Substitutions in a nanobody directed against a Kribbella DUF7674 protein

The target was a DUF7674 domain-containing protein from Kribbella, with the sequence: MITFAQLPSLLVEWFQSAEEPVRTLIRERPGEGAVLTFGIVSECFWWGIFEPALRVHDVDVIVRCLRVAERLLDEGDQVIQDALVVRVLDYLSDPSWQEVVRLYSGPKA

The starting binder was a nanobody (VHH), with the sequence: QVQLQESGGGLVQAGGSLRLSCAVSGSISRSQIMDWYRQAPGKQRELVASLLFSDVADYADSVKGRFTITRDNAKNTVYLQMNSLKPEDTAVYYCHALYGSRGRGGPDEDYWGQGTQVTVSS

A model of the two together, with the target as the first chain:
């Protein structure tokens, strides 16, 4: 099980470009536990990586983001799962992304 | 725009209880996290309690077992039940809501109430 406390470092490990946004968010929201996790998923993962990749059709990054999201939904704690639902899955329900999601997602996404 | 308004603060003796309310002008079923923060004079604002979308609650160590955060979506209201109050709990308490910026690009949206004073006398 992946805990919400582990997520900031794991995101940077999975996507090196997230290092500065993650460090900035931790500095801005010290001691915010679950609130920080939602920001990591929304600002650093979705707006920082996933949505930009969707916008420019970077298939390699899109597939990696879907696999990360699926893994977090499968192996993440309840805080992580809530953050994924409201910050990633809800955004992916936008009609603009329906074909991409259909083509590349697994059953968890 | 979402507006938050706290109520229920006041003066209470140590060991007593208070219930704070936070009325939200928009639907709280759309907010992603509802929180309470507090700030004592000369100190940094600190997170007290968070209520996630799934109704999982998270608490600062200093209040665990004494405070309970809940919500009533039908009334668009979040509550903080504070039991076994101590003089150290004296602070202005702020309601906070974190909303996603759905479909627009950009950071999540933070909304804050004006604060309500809680004073715990010894």
């Amino acid at each position: 099980m992946i805990t919400f406390a582990q997520l900031p470092s794991l995101l940077v490990e999975w996507f090196q470009s997230a290092e500065e946004p993650v460090r900035t968010l931790i500095r801005e929201r010290p001691g915010e536990g679950a609130v920080l996790t939602f920001g990591i998923v929304s600002e650093c993962f979705w707006w920082g990586i996933f949505e930009p990749a969707l916008r420019v059709h970077d298939v390699d990054v899109i597939v990696r983001c879907l696999r990360v999201a699926e893994r977090l939904l499968d192996e993440g704690d309840q805080v992580i799962q809530d953050a994924l639902v409201v910050r990633v899955l809800d955004y992916l329900s936008d009609p603009s992304w329906q074909e991409v999601v259909r083509l590349y997602s697994g059953p968890k996404a | 725009q979402v507006q938050l308004q706290e109520s229920g603060g006041g003066l209470v003796q140590a060991g007593g209880s208070l219930r704070l309310s936070c009325a939200v002008s928009g639907s709280i079923s759309r907010s992603q996290i509802m929180d309470w923060y507090r700030q004592a004079p000369g100190k940094q604002r600190e997170l007290v309690a968070s209520l996630l979308f799934s109704d999982v609650a998270d608490y600062a160590d200093s209040v665990k077992g004494r405070f309970t955060i809940t919500r009533d979506n039908a009334k668009n209201t979040v509550y903080l039940q504070m039991n076994s109050l101590k003089p150290e709990d004296t602070a202005v308490y702020y309601c906070h809501a974190l909303y996603g910026s759905r479909g627009r690009g950009g950071p999540d949206e933070d909304y804050w109430g004006q604060g309500t004073q809680v004073t715990v006398s010894s």

The site was mostly helical. It combined nonpolar target residues, including Ala34, Val35, Phe38, Trp47, Val79, Val85 and Val86, with acidic ones such as Glu28, Glu43, Asp82 and Asp90, and the basic Arg29, Arg55 and Arg87. Residues are numbered sequentially along each chain, without an antibody numbering scheme. All structures were computed, and effects on binding were predicted from them rather than measured. Each step modified the best design so far, termed the baseline.

The first step made G100S in CDR3 of the binder. Gly100 had no assignable contacts, because the starting design could not be placed reliably on the target. Predicted binding strength for the variant seemed lower than for the baseline. Its placement was also uncertain, so no contact could explain the decline.

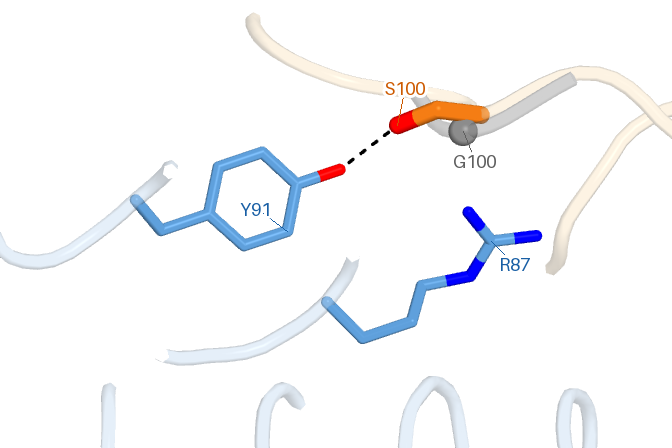
Close-up of G100S, with the old side chain in gray, the new one in orange, and target residues Arg87 and Tyr91 in blue. These views use one predicted model apiece and draw its polar contacts as dashes; only those that persist from model to model count as bonds in the text.

The second step combined S50R and L52Y in CDR2 with G105S in CDR3, again at positions with no known partners. These substitutions in the binder were expected to lower affinity for the target. The larger side chains brought no defined binding mode, and their effects could not be separated.

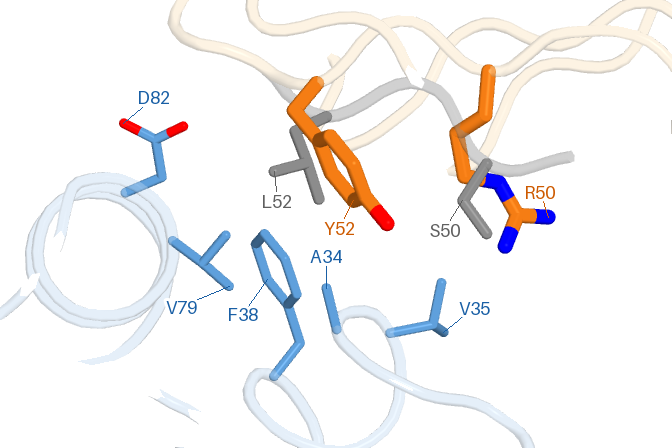
L52Y and S50R, with target residues Ala34, Val35, Phe38, Val79 and Asp82.

The third step introduced R102K, G103A and G105D into CDR3, whose contacts were undefined. Here the substitutions lowered predicted binding. Replacing two glycines would tend to restrict the loop, but without a dependable pose the cause remained open.

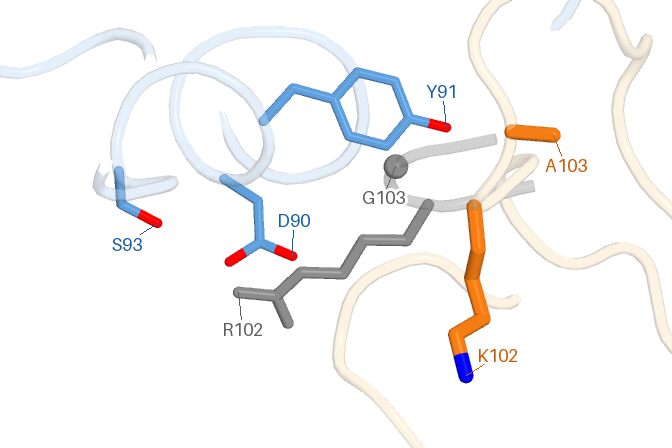
R102K and G103A, with target residues Asp90, Tyr91 and Ser93.

The fourth step evaluated S54H, exchanging a small CDR2 hydroxyl of unknown role for an imidazole ring. This binder was predicted to bind more weakly than the baseline. The complex remained too uncertain to show why.

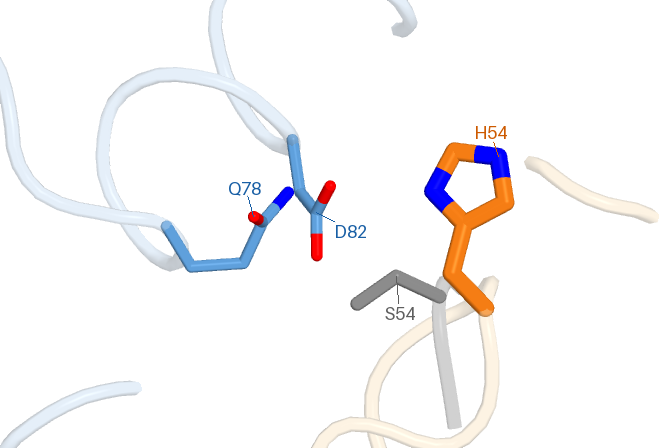
S54H, with target residues Gln78 and Asp82.

The fifth step paired Y99N with R102K in CDR3, where neither original residue had an established partner. As far as modelled binding went, the pair was detrimental. No reliable contacts emerged to account for this, and the starting sequence remained the baseline.

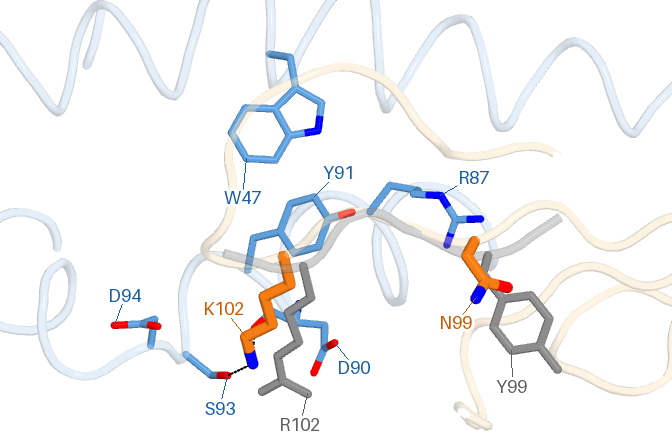
R102K and Y99N, with target residues including Trp47, Arg87, Asp90 and Tyr91.

The sixth step made G103V and P107R, replacing a glycine and a proline in the still unplaced CDR3. With these substitutions, the binder was predicted to bind the target far more avidly, and both were carried forward. The complex now had a well-defined pose. Binder Arg107 formed salt bridges with target Glu28 and Glu43 and lay against the latter, whereas binder Val103 only grazed target Trp47. Pairing a long cationic side chain with this acidic patch was the likelier source of the gain, although neither substitution was tested alone.

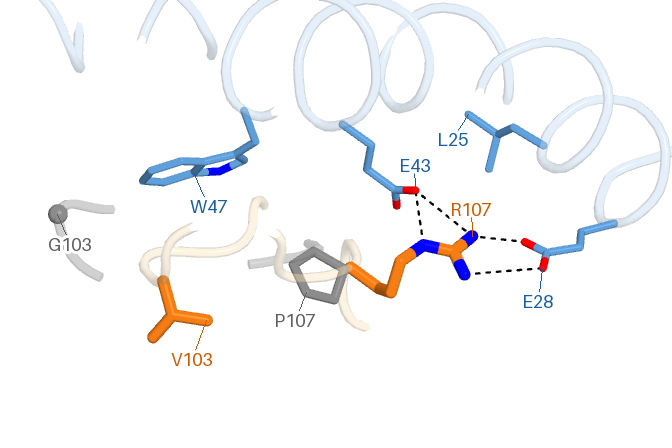
P107R and G103V, with target residues Leu25, Glu28, Glu43 and Trp47.

The seventh step combined S54L, R102Y and R104S. Binder Ser54 had hydrogen bonded to target Asp82 through both backbone and side-chain interactions. Binder Arg102 had paired with target Asp90 and rested on Tyr91, while binder Arg104 had paired with target Glu51 and lain against Trp47 and Arg55. Computed binding strength seemed far lower than for the baseline. The binder could no longer be placed with confidence, plausibly because several polar anchors had been removed at once.

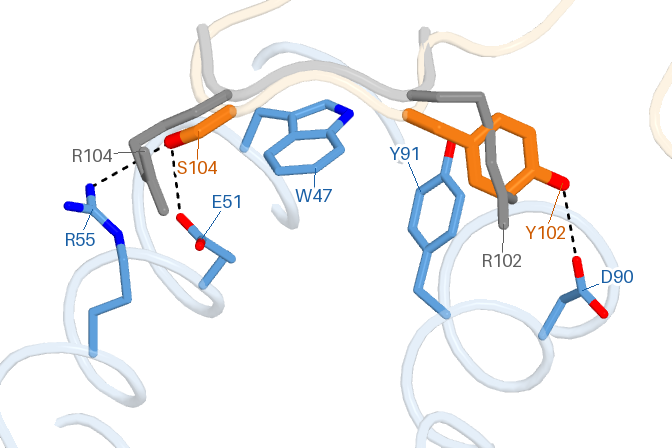
R104S and R102Y, with target residues Trp47, Glu51, Arg55, Asp90 and Tyr91.

The eighth step made L98P and G105D in CDR3, where Leu98 had a backbone hydrogen bond to target Arg87 and Gly105 brushed target Trp47. The pair was expected to lower affinity. Binder Pro98 met target Val35 but lacked the hydrogen bond, and binder Asp105 added no contact. The pose shifted: binder Ile33 and Tyr99 gained contacts with target Val35 and Arg29, respectively, while binder Ser31 and Tyr37 lost their bonds to target Arg87 and Glu32. The backbone constraint of proline may have caused this rearrangement.

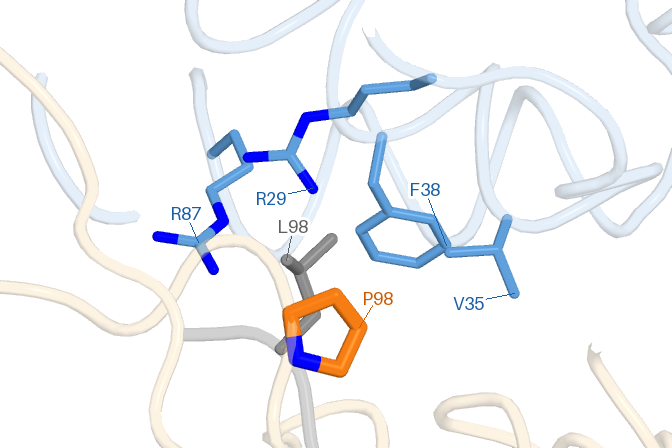
L98P, with target residues Arg29, Val35, Phe38 and Arg87.

The ninth step made I33L in CDR1, where the isoleucine had sat against target Ala34 and Phe38. Here the substitution greatly raised predicted binding, and it entered the baseline. Leucine kept both contacts and also reached target Val35. Since the two residues are isomers, the gain probably reflected shape, with branching farther from the backbone suiting this nonpolar patch. Elsewhere, binder Phe53 traded a backbone hydrogen bond to target Asp82 for packing, binder Ser101 lost its backbone bond to target Trp47, and binder Arg102 lost its salt bridge to target Asp90.

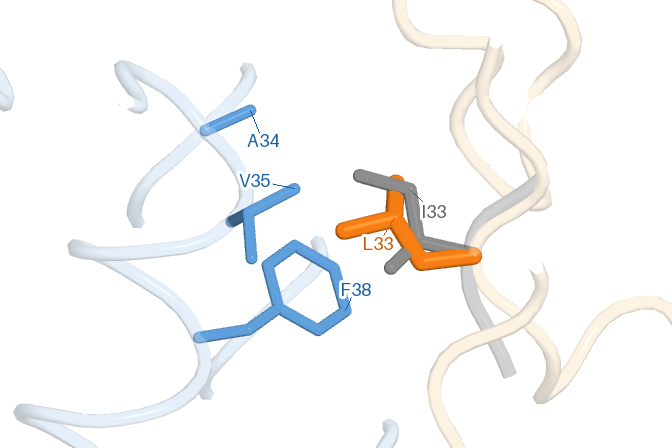
I33L, with target residues Ala34, Val35 and Phe38.

The tenth step evaluated E109V, at a CDR3 position with no persistent target contact. This binder was predicted to bind about as strongly as the baseline, which was retained. Valine likewise found no partner, suggesting that the charge here mattered little, although neighbouring Asp108 ceased to pack against target Glu43.

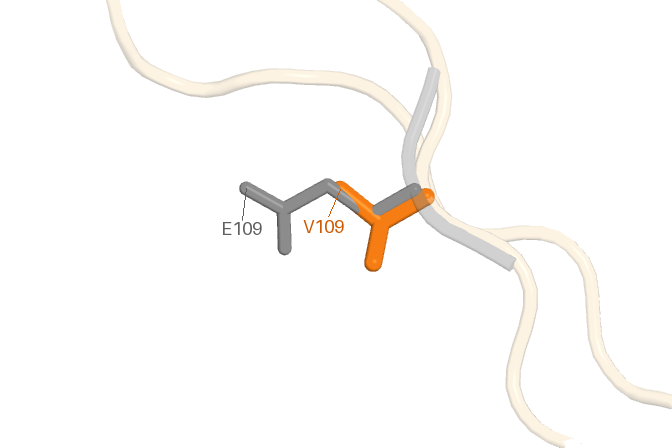
E109V, with no target residue near enough to be drawn.

The eleventh step made R104G, removing a side chain that had lain across target Trp47, Glu51 and Arg55. As far as predicted binding went, the substitution was roughly neutral, and it was not kept. Glycine only skimmed target Trp47. The lost packing may have been offset by relief of repulsion between binder Arg104 and target Arg55.

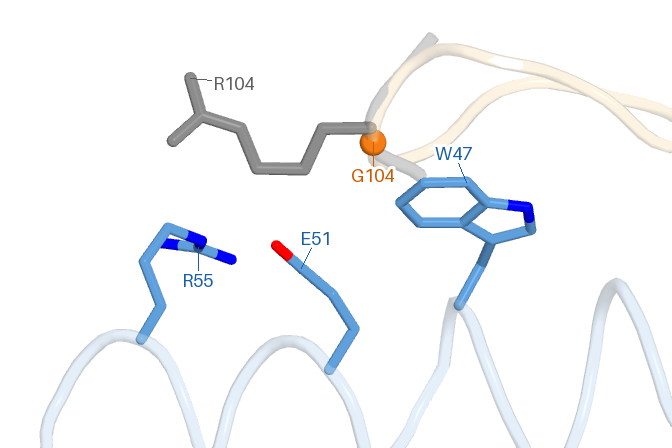
R104G, with target residues Trp47, Glu51 and Arg55.

The twelfth step made V103F, enlarging a residue in marginal contact with target Trp47. With V103F, the binder was expected to bind much as before, and valine was retained. The aromatic ring made no closer contact, so its added nonpolar surface apparently went unused.

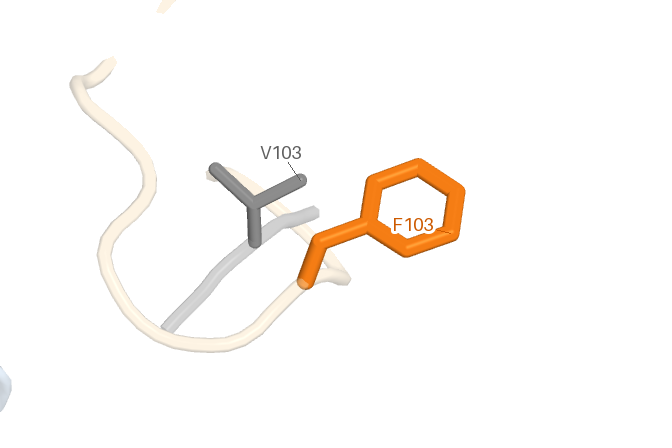
V103F, with no target residue within drawing distance.

The thirteenth step combined L33Y, F53W and S54V. Binder Leu33 had covered target Ala34, Val35 and Phe38, binder Phe53 had lain on target Asp82, Val85 and Val86, and binder Ser54 had hydrogen bonded to that aspartate. The substitutions were expected to lower affinity sharply. The tyrosine lost target Val35, the tryptophan packed only against target Val86 while gaining a backbone bond to Asp82, and the valine made neither of serine's bonds. Binder Leu47 also parted from target Glu32 and Val35, and binder Asp58 from target Phe4, although binder Arg102 regained its salt bridge. Excess bulk and the missing hydroxyl could both have contributed.

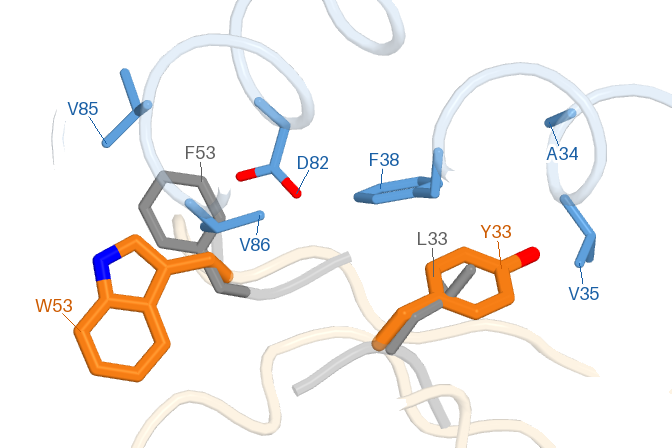
L33Y and F53W, with target residues Ala34, Val35, Phe38, Asp82, Val85 and Val86.

The fourteenth step made L33I, V103R and R104S, altering the leucine on the nonpolar patch, the valine beside target Trp47, and the arginine lying over target Trp47, Glu51 and Arg55. Here the combination lowered modelled binding. Binder Ile33 again missed target Val35, and binder Arg103 scarcely reached target Trp47. Binder Ser104 stayed against that tryptophan and hydrogen bonded to target Glu51 and Arg55. The return to isoleucine was the likeliest cause, given that the ninth step had isolated the opposite change.

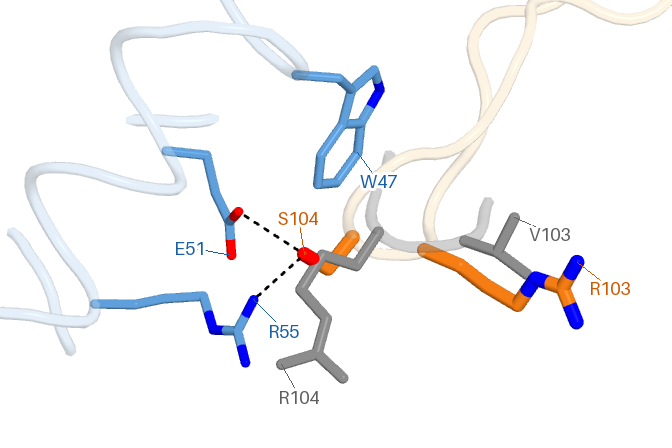
R104S and V103R, with target residues Trp47, Glu51 and Arg55.

The fifteenth step evaluated G106L in CDR3, where glycine had lightly touched target Glu43 and Trp47. This binder was predicted to bind about as strongly as the baseline and was not adopted. Leucine had no lasting target contact. Binder Ser101 recovered its backbone bond to target Trp47, and binder Arg102 engaged target Asp90 and Tyr91, apparently without net benefit.

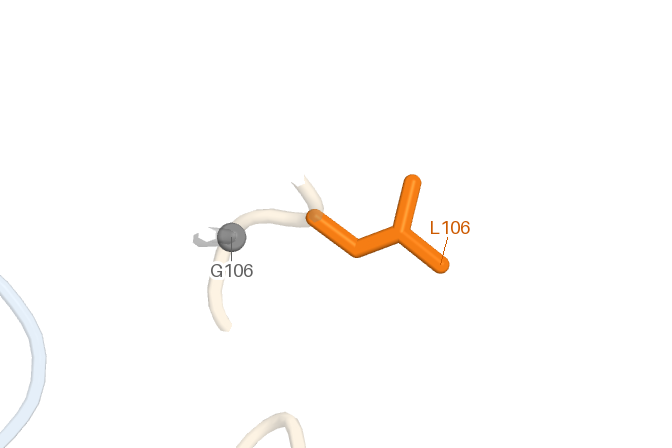
G106L, with no target residue close enough to appear.

The sixteenth step made S31D in CDR1, where serine had a backbone hydrogen bond to target Arg87. For computed binding, the substitution was essentially neutral, and the baseline stood. Aspartate preserved the bond, as might be expected of a main-chain interaction.

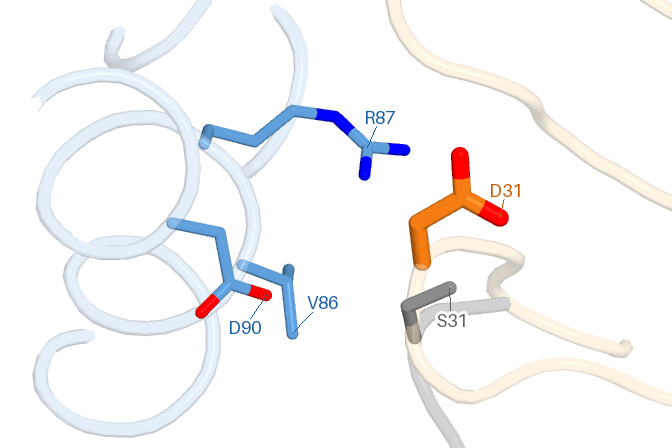
S31D, with target residues Val86, Arg87 and Asp90.

The seventeenth step made S50A, F53V and V56D in CDR2. Binder Ser50 had grazed target Ala34 and Val35, binder Phe53 had spanned target Asp82, Val85 and Val86, and binder Val56 had rested on target Gln78. With these substitutions, the binder was predicted to bind less avidly. The alanine brushed only target Ala34, and the aspartate stayed against target Gln78. Binder Val53 gained a backbone bond to target Asp82 but packed only against Val86. Reduced coverage of this helix was a plausible cause, though it was not isolated.

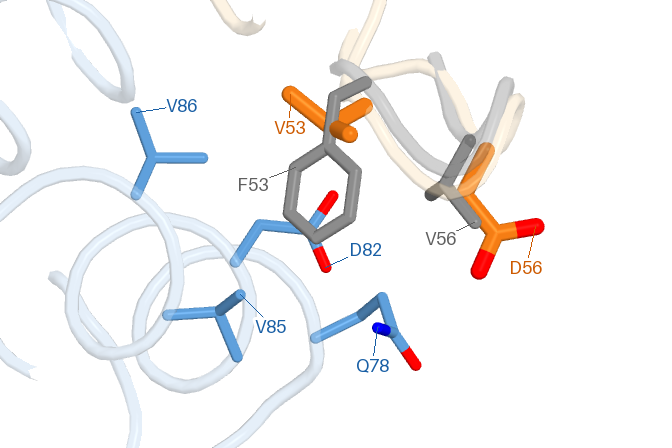
F53V and V56D, with target residues Gln78, Asp82, Val85 and Val86.

The eighteenth step combined V56E, Y99P and R107N. The valine had contacted target Gln78, the tyrosine had just reached target Arg87, and the arginine had bridged target Glu28 and Glu43. Predicted binding strength seemed far lower than for the baseline. Contacts at the first two positions persisted, but binder Asn107, though still against target Glu43, could form neither salt bridge. That loss probably mattered, although the added acid and the proline might also have been costly. Polar contacts regained by binder Phe53, Ser101 and Arg102 did not compensate.

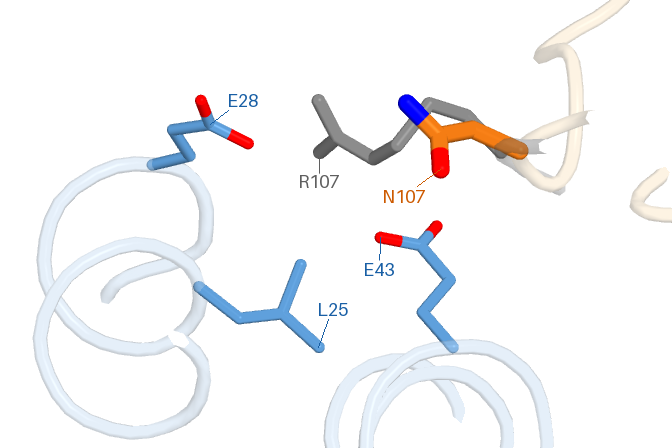
R107N, with target residues Leu25, Glu28 and Glu43.

The nineteenth step made L52A, Y99Q and S101N. Binder Leu52 had contacted target Gln78, Val79 and Asp82, binder Tyr99 had brushed target Arg87, and binder Ser101 had lain against target Trp47 with a backbone bond to Tyr91. The substitutions were expected to raise affinity, and all three were kept. Binder Ala52 retained only target Asp82, binder Gln99 remained peripheral, and binder Asn101 made backbone bonds to both target Trp47 and Tyr91. Binder Val56, Arg102 and Asp108 gained packing against target Val79, Tyr91 and Arg87, respectively, with Asp108 giving up packing against target Glu43. The loops may have settled more favorably, but no single substitution could be credited.

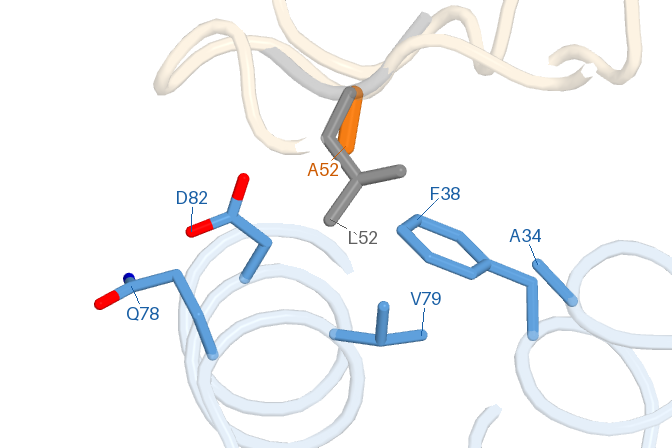
L52A, with target residues Ala34, Phe38, Gln78, Val79 and Asp82.

The best design overall carried I33L, L52A, Y99Q, S101N, G103V and P107R. It had a confidently modelled interface and was predicted to bind far better than the starting nanobody. Its sequence was: QVQLQESGGGLVQAGGSLRLSCAVSGSISRSQLMDWYRQAPGKQRELVASLAFSDVADYADSVKGRFTITRDNAKNTVYLQMNSLKPEDTAVYYCHALQGNRVRGGRDEDYWGQGTQVTVSS

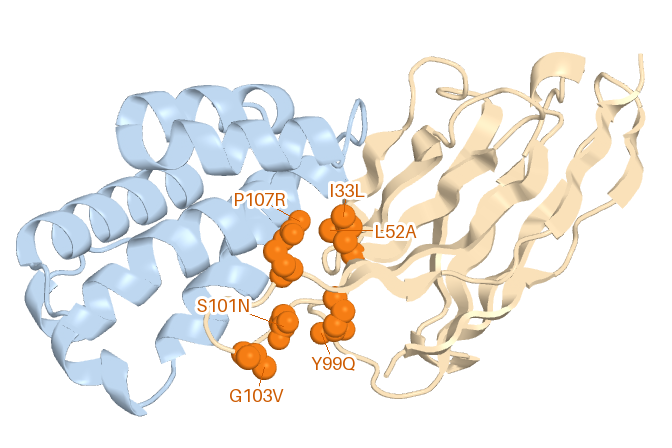
The whole final complex, with the target in pale blue, the binder in pale orange, and side chains that differ from the start as orange spheres.

Taken together, the predictions favored a binder that matched closely fitted nonpolar contacts with complementary charges. The clearest preference was for leucine at binder position 33, against target Ala34, Val35 and Phe38. Evidence from combined substitutions also favored arginine at 107 for target Glu28 and Glu43, phenylalanine at 53 over target Val85 and Val86, and a small hydrogen-bonding serine at 54 beside target Asp82. Alanine at 52, glutamine at 99 and asparagine at 101 were favored as a set. Binder Arg30, Asp108 and Asp110 formed further salt bridges with target Asp90, Arg87 and Arg29, respectively, and framework Tyr37 and Leu47 met target Glu32, although these positions were never varied.

Binder positions 31, 103, 104, 106 and 109 each tolerated a single substitution without predicted gain. The changes to avoid, on the evidence of the variants that contained them, were isoleucine or tyrosine at 33, valine or tryptophan at 53, larger side chains at 54, acids at 56, proline at 98 or 99, and loss of the positive charge at 107.